User: The target is a bacterial peptidyl-prolyl cis-trans isomerase, possibly just one domain of it, and the binder is a nanobody.

Target sequence: MSVATKGSTVKVHYTGKLKDGTVFDSSENREPLQFTVGDGNMIKGFDTAVSGMEVGQDKSITIPCAEAYGDKRDDMMIDVPVEQVPADIKPEVGMDLSIQNQQGQPVPVKVVHVDEQKITLDANHPLAGEDLVFDIKLVEVG

Starting nanobody: QVQLQESGGGLVQAGGSLRLSCAASGNFNSLLGRGWYRQAPGKEREFVAAISGDGTPNYADSVKGRFTISRDNAKNTVYLQMNSLKPEDTAVYYCASLLQGYWGQGTQVTVSS

Computed backbone of the complex, before any changes:
């Protein structure tokens, strides 16, 4: 009868998994997790999934990376010609570098490709592209 | 407002050991799990180990028996004890609380042969 809505304080049991089934977090052997729906303390996809659940309901969801840590974006891949690489840098795949964006702010990047003509820099977040799977049970509202 | 800070990385010979720490500050919910993820040069990021909010550890197959994850809730810190290190363990190691959406800047581990 009780339904979780924005502003509700709820208690849930959850199991969080990566796409391959690896469990990264669970409440199964502990008291349920308590939080307030919509207060920004949980990732967006989890918060959204709990909203509208009824007490006693079980739900299994996949939170797409756009609602977690972000999509992996091809436009965050930057090709730099080798002649523009400072001579004191020997680029290797996996190397961490810093570049400036159009606003002059430093942006951390990682070298992901090196050849005779160019290096490719990845400015994506390290966990971009990770979908998360949750099994959720709403235990209490209020 | 939560910050995760990794420490304990460095250079070590193959067969050696390191202990990584992940300290949480701010309004971190200590009931939530934390885990370790690593990214080696040119490779996809991979799961290493997690300790769930209920205290249950889980490990990637590649590290089972060599790595041990633990937590000290009084210090808001999660540890990764890494034994019998191999060159393939070389990576940047990131601590993350995936349900809250927080992670650290990473700490480099380099295992020389």
């Amino acid at each position: 009868m009780s339904v979780a809505t924005k502003g509700s304080t709820v208690k849930v049991h959850y199991t969080g998994k990566l796409k391959d089934g690896t469990v990264f977090d669970s409440s199964e052997n502990r008291e349920p997790l308590q939080f307030t729906v919509g207060d920004g303390n949980m990732i967006k996809g989890f918060d959204t999934a709990v909203s509208g659940m009824e007490v006693g309901q079980d739900k299994s969801i996949t939170i797409p990376c756009a609602e977690a840590y972000g999509d992996k974006r091809d436009d965050m891949m930057i090709d730099v010609p080798v002649e523009q690489v400072p001579a004191d840098i020997k680029p290797e795949v996996g190397m961490d570098l810093s570049i400036q964006n159009q606003q002059g702010q430093p942006v951390p990047v990682k070298v992901v490709h090196v050849d005779e003509q160019k290096i490719t820099l990845d400015a994506n977040h390290p966990l971009a592209g990770e979908d998360l799977v949750f099994d959720i049970k709403l235990v209490e509202v209020g | 407002q939560v910050q995760l800070q990794e420490s304990g990385g460095g250079l070590v010979q193959a067969g050696g050991s390191l202990r990584l720490s992940c300290a949480a500050s701010g309004n971190f919910n200590s009931l939530l799990g934390r885990g370790w993820y690593r990214q080696a040069p040119g490779k996809e990021r991979e799961f290493v180990a997690a300790i769930s909010g209920d205290g249950t550890p889980n490990y990637a197959d590649s590290v089972k028996g060599r790595f041990t994850i633990s937590r000290d809730n009084a210090k808001n810190t999660v540890y990764l004890q890494m034994n019998s290190l191999k060159p393939e363990d070389t990576a940047v190691y990131y601590c993350a609380s995936l349900l809250q959406g927080y992670w650290g800047q990473g700490t480099q581990v380099t295992v020389s042969s």

Where is the site?

Expert: It combines a hydrophobic patch, including target Phe24, Met42, Phe46, Tyr69 and Phe134, with a polar stretch from Asp25 to Arg30. The nanobody's CDR3 meets the patch, CDR2 follows the polar stretch, CDR1 lies by target Leu33, and the framework rests against target His125 to Glu130. Structures and binding effects alike come from a computational model and are not measured. Numbering runs sequentially along each chain, with no antibody scheme.

User: What does the first candidate, L32R/L98T, do?

Expert: L32R/L98T gives a large predicted loss against the start. Binder Leu32 originally rests on target Leu33 and Met42, and binder Leu98 on target Phe24, Tyr69 and Leu132. The variant cannot be placed reliably. Polar replacements probably suit these greasy surfaces poorly, though neither swap can be blamed alone.

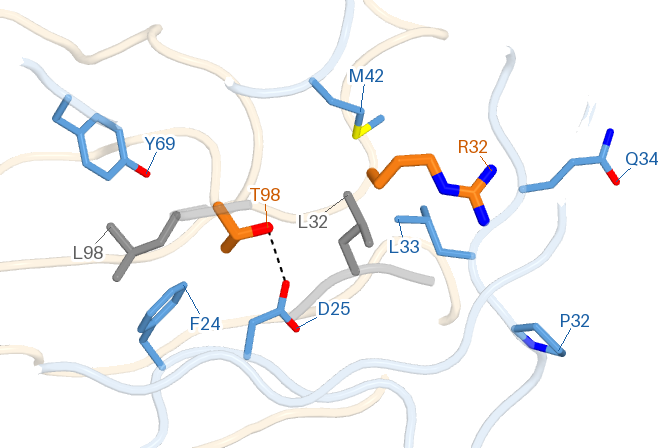
L32R/L98T near target Phe24, Leu33, Met42 and Tyr69, with old side chains gray, new ones orange and target residues blue. Each close-up shows one of several predicted models, with close polar atoms joined by dashes; the discussion ignores those that don't recur across predictions.

User: What about A96Y?

Expert: A96Y is computed to be unfavorable. The alanine grazes target Leu127, while the tyrosine only brushes target Phe24. Binder Gly53 and Asp54 lose backbone hydrogen bonds to target Arg30 and Ser26 respectively, suggesting that the added bulk disturbs how CDR2 sits.

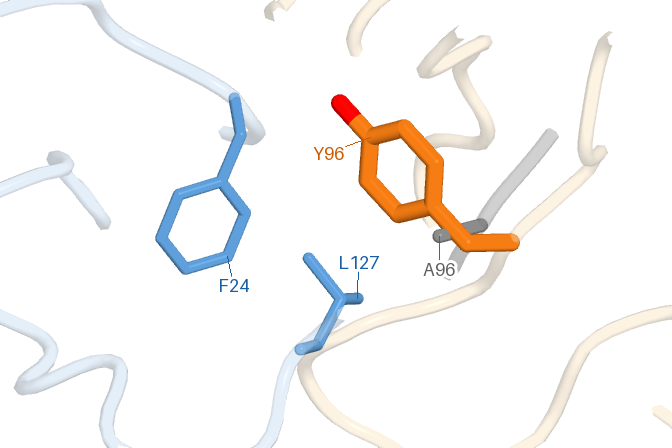
A96Y beside target Phe24 and Leu127.

User: And G101M?

Expert: G101M is predicted to be harmful. This CDR3 glycine lightly touches target Ile43 and Tyr69, and with methionine the binder's placement becomes uncertain. The loop may need glycine's small size or backbone freedom.

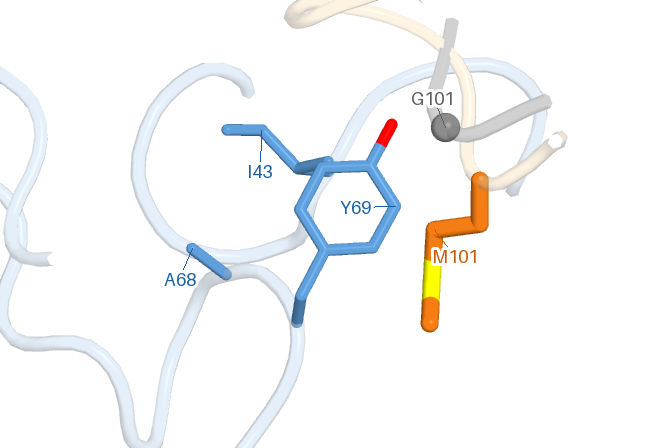
G101M with target Ile43, Ala68 and Tyr69.

User: How does S52Y fare?

Expert: S52Y brings a large predicted loss. In CDR2, Ser52 nestles against target Asp25 and Ser26 and hydrogen-bonds to the latter's backbone. No dependable arrangement emerges with tyrosine, whose ring is probably too big for such a close approach.

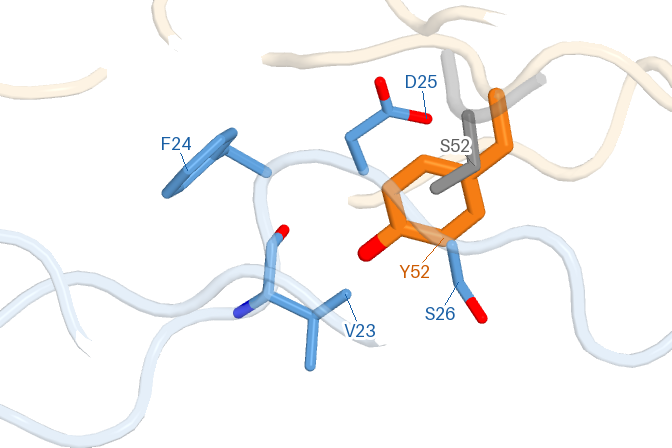
S52Y laid onto the earlier design's pose, by target Asp25 and Ser26.

User: What happens with G53S/Q100S?

Expert: G53S/Q100S gives a predicted gain and becomes the best design so far. Binder Ser53 keeps glycine's backbone hydrogen bonds to target Asp25 and Ser26 but drops the one to Arg30. Binder Ser100, like the glutamine, just skims target Asn41, Met42 and Ile43. These contacts do not explain the gain, and neither swap is isolated.

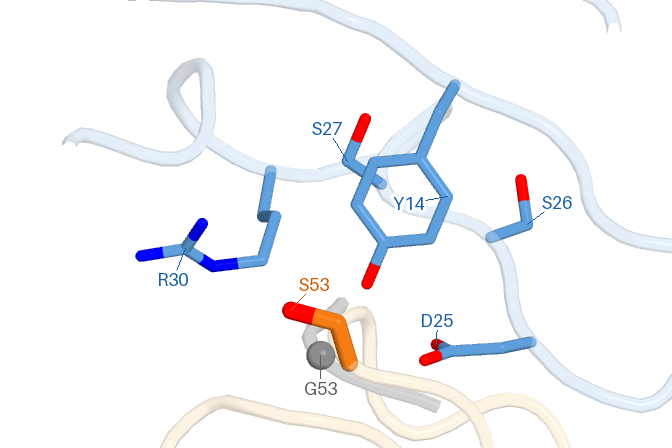
G53S among target Asp25, Ser26 and Arg30.

User: What does N29Y do on that background?

Expert: N29Y is computed to be strongly unfavorable. Binder Asn29, in CDR1, makes only a glancing contact with target Leu33, and the tyrosine variant has no trustworthy placement. So faint an original contact leaves the cause unclear.

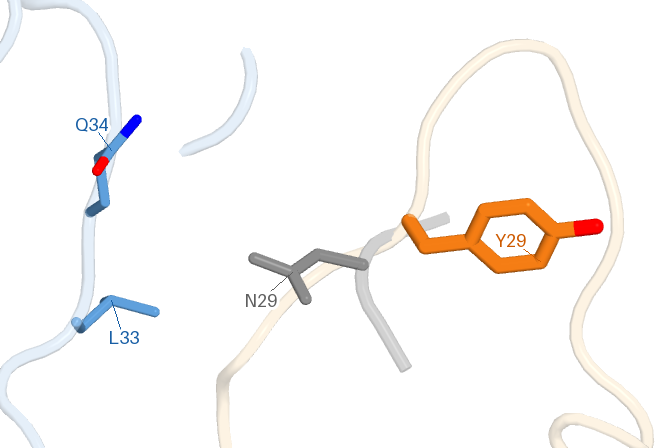
N29Y laid onto the earlier design's pose, near target Leu33 and Gln34.

User: And S53Y?

Expert: S53Y is predicted to be helpful and is carried forward. Binder Tyr53 retains the backbone bonds to target Asp25 and Ser26, adds packing against Ser27, Arg30, Pro32 and Leu33, and hydrogen-bonds to the Pro32 backbone. The broad ring plausibly covers surface that serine cannot reach, outweighing the hydrogen bonds lost from binder Arg45 to target Ala128 and from binder Asp54 to target Asn29.

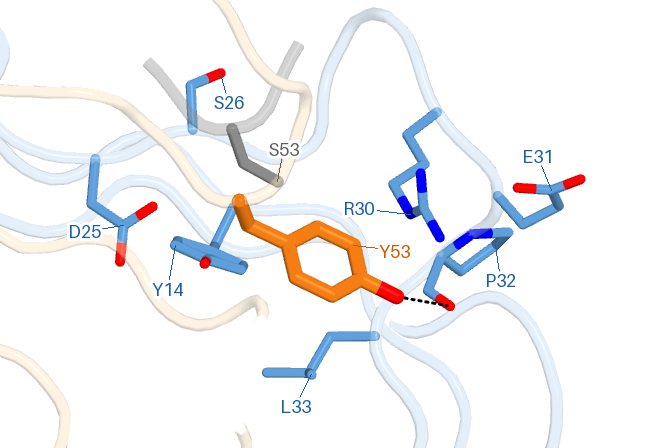
S53Y with target Asp25, Ser26, Arg30, Pro32 and Leu33.

User: What comes of L31Q?

Expert: L31Q produces a large predicted loss. In CDR1, Leu31 grazes target Arg30, while glutamine brushes that residue and its surroundings without a firm contact. The binder shifts, its Ser52 stops packing against target Asp25 and Ser26, and its Tyr53 loses the backbone bond to Asp25. That loosening of CDR2 may account for the result.

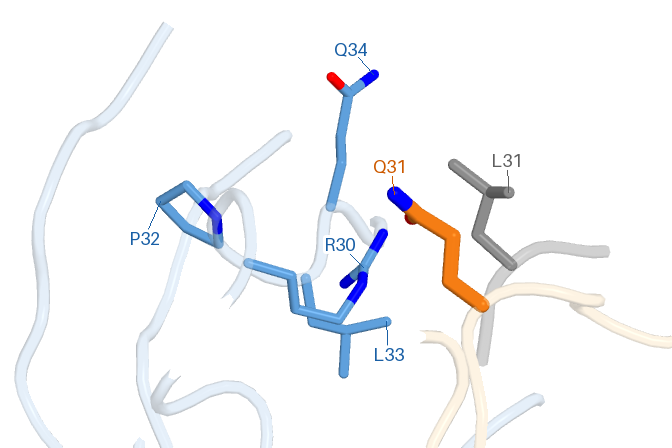
L31Q near target Arg30, Pro32, Leu33 and Gln34.

User: What about the combination N29Y/L31Q?

Expert: N29Y/L31Q is computed to be favorable, making it the best design so far. Where asparagine only skimmed target Leu33, binder Tyr29 lies against target Phe35, Asn41 and Met42 and hydrogen-bonds to Asp39. Binder Gln31 forms a hydrogen bond with target Arg30, which a leucine side chain cannot offer. Binder Tyr53 also trades its bond to target Ser26 for bonds to Arg30 and Glu31.

Each swap alone is predicted to be very harmful, so the two may settle CDR1 cooperatively. However, the lone N29Y candidate also lacks Tyr53, which could matter too.

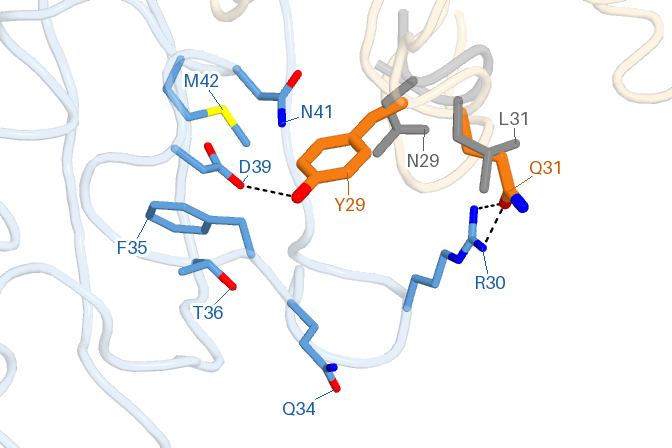
N29Y/L31Q with target Arg30, Phe35, Asp39, Asn41 and Met42.

User: How does S52I/Y102I compare?

Expert: S52I/Y102I is predicted to be very harmful. Beforehand, binder Ser52 fits against target Asp25 and Ser26, while binder Tyr102 hardly reaches target Tyr69. Afterward, the complex is too uncertain to read. Isoleucine at 52 adds bulk and removes a hydrogen-bonding hydroxyl, a plausible cause, although the other swap may contribute.

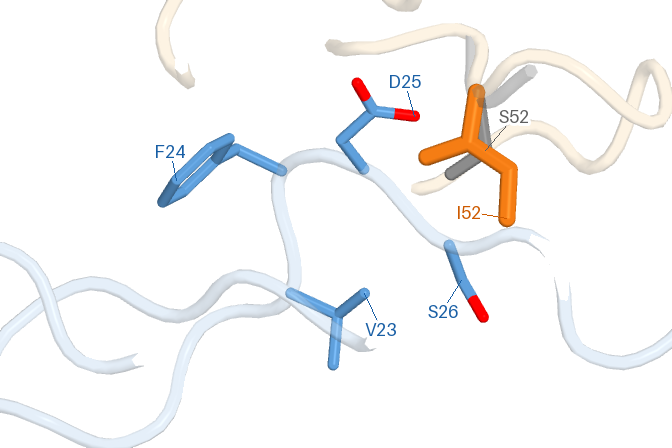
S52I laid onto the earlier design's pose, beside target Phe24, Asp25 and Ser26.

User: And Y53N/Y102W?

Expert: A large predicted loss follows from Y53N/Y102W, with no reliable binding arrangement. Asparagine probably cannot reproduce the packing of binder Tyr53 against target Ser27, Arg30 and Leu33. Tryptophan also enlarges a residue on the edge of target Tyr69, and the two effects cannot be separated.

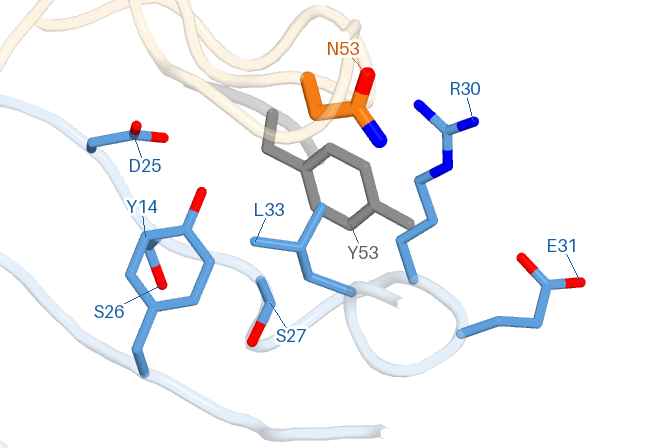
Y53N laid onto the earlier design's pose, near target Ser27, Arg30 and Leu33.

User: What does Y29L/S52K do?

Expert: Y29L/S52K is computed to be highly unfavorable, and the binder docks differently. Its residue 29 leaves target Phe35 and Asp39 for a hydrophobic area including Tyr14, Ile43, Phe46 and Phe134. Its residue 52 leaves target Asp25 and Ser26 to meet Gly40, Asn41 and the Asp39 backbone. These new contacts belong to another orientation and apparently do not make up for the old ones.

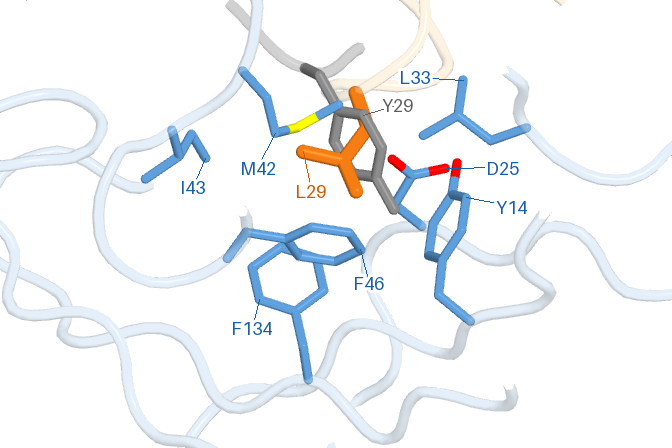
Y29L with the old binder laid onto the new pose, among target Tyr14, Ile43, Phe46 and Phe134.

User: What about N27Y/G101P?

Expert: N27Y/G101P shows a large predicted loss. Binder Asn27 has no consistent target contact, binder Gly101 skims target Ile43 and Tyr69, and the variant's position is unresolved. Proline may restrict a backbone that needs glycine's freedom, though a role for the CDR1 tyrosine cannot be excluded.

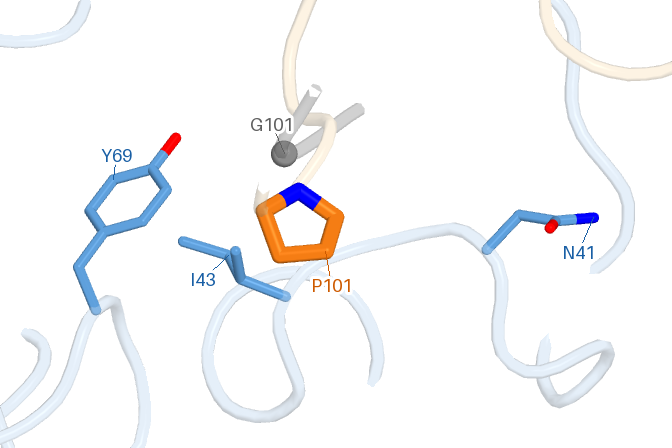
G101P near target Asn41, Ile43 and Tyr69.

User: And N58Q/G101I?

Expert: N58Q/G101I is predicted to be strongly harmful. Binder Asn58 hydrogen-bonds to the backbone of target Val23, whereas neither new residue holds a lasting contact. The binder shifts, losing hydrogen bonds from its Gly33 to target Asp25 and its Arg45 to target Pro126, although its Leu99 gains one to target Tyr69. Either the longer amide or the branched residue in CDR3 could be responsible.

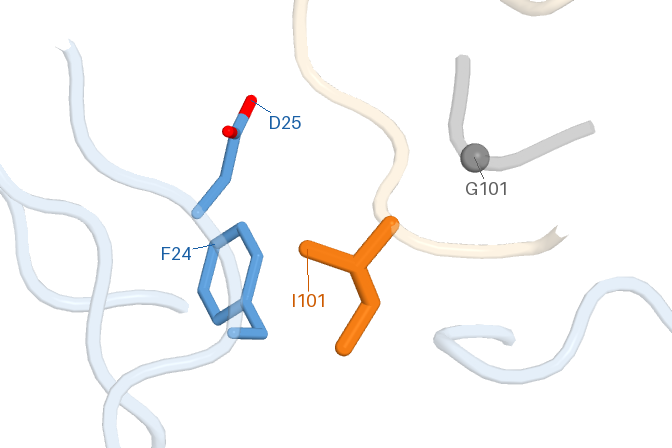
G101I with the old binder laid onto the new pose, showing target Phe24 and Asp25.

User: How does G101L do?

Expert: G101L is computed to be very unfavorable. Leucine presses against target Ile43 and Tyr69, which glycine only brushes, but binder Leu98 loses its own packing on Tyr69. The extra side chain may displace a more useful contact or alter the loop's shape.

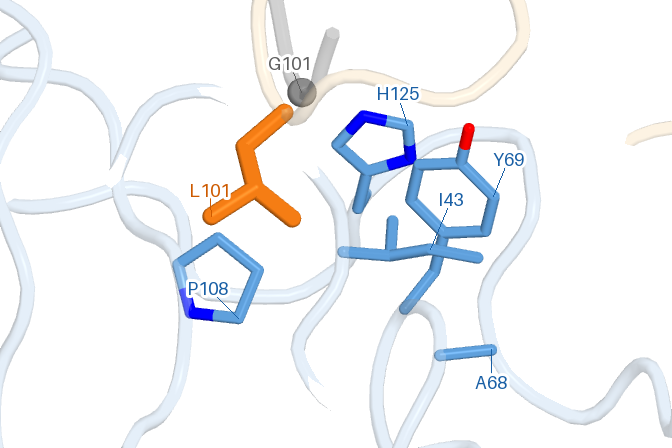
G101L with the old binder laid onto the new pose, by target Ile43 and Tyr69.

User: What happens with L98T/S100V?

Expert: L98T/S100V gives a large predicted loss. Binder Thr98 still meets target Phe24, Tyr69 and Leu132 and adds a backbone bond to Tyr69, while binder Val100 stays as peripheral as serine. Binder Leu32 loses contact with target Met42. Threonine may fill the hydrophobic patch less well than leucine, but both candidates containing it carry a second swap.

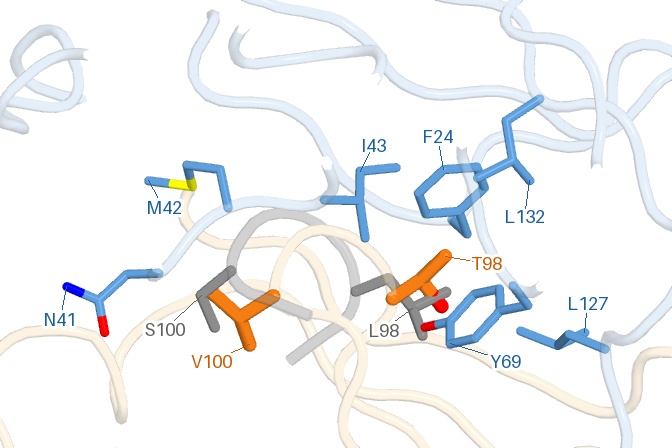
L98T/S100V with target Phe24, Met42, Tyr69 and Leu132.

User: And S100F?

Expert: S100F is predicted to be severely harmful. Binder Ser100 sits lightly beside target Asn41, Met42 and Ile43, and phenylalanine leaves the binder without a credible placement. The position may lack room for a rigid ring despite its faint contacts.

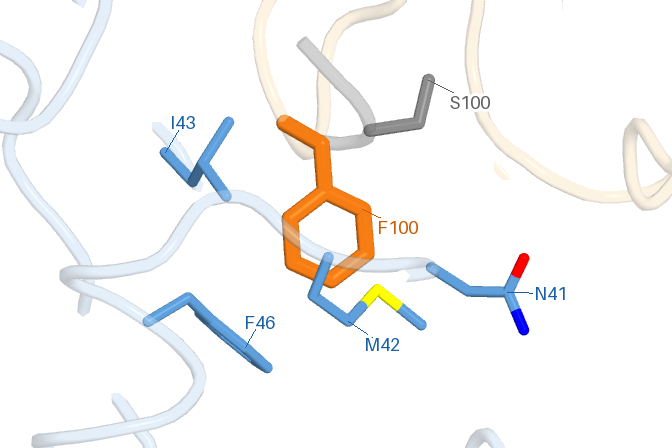
S100F laid onto the earlier design's pose, near target Asn41, Met42 and Ile43.

User: Which design comes out best overall?

Expert: The one carrying N29Y/L31Q/G53Y/Q100S, which shows a large predicted gain over the start and has a confidently modelled interface.

Its sequence: QVQLQESGGGLVQAGGSLRLSCAASGNFYSQLGRGWYRQAPGKEREFVAAISYDGTPNYADSVKGRFTISRDNAKNTVYLQMNSLKPEDTAVYYCASLLSGYWGQGTQVTVSS

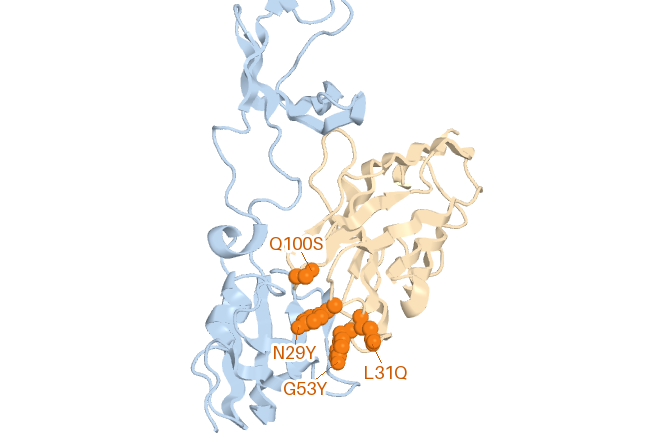
The whole final complex, with the target pale blue, the binder pale orange and side chains that differ from the start as orange spheres.

User: What does this target want from a binder?

Expert: The predictions favor a hydrophobic center bordered by close hydrogen bonding. Binder Leu98 covers target Phe24, Tyr69 and Leu132, binder Leu99 reaches target Tyr14, Met42, Phe46 and Phe134, and binder Leu32 rests on target Leu33 and Met42. Framework Arg45, Tyr94 and Trp103 support this around target His125 to Leu127, though they, like Leu99, are never varied.

Along the target's polar stretch, the favored binder has a small serine at 52, with Asp54 and Asn58 bonding to the target backbone, and a tyrosine at 53 that offers both a broad ring and hydrogen bonding. In CDR1, the predictions favor Tyr29 and Gln31 as a pair, reaching target Asp39 and Arg30 respectively.

They argue against bulk at binder positions 52 and 96, phenylalanine at 100, and replacing Gly101. Polar substitutes for Leu32 or Leu98 also look unpromising, though that evidence comes only from paired swaps. A faint contact does not guarantee spare room, and a new contact is best judged by what happens to the rest of the interface.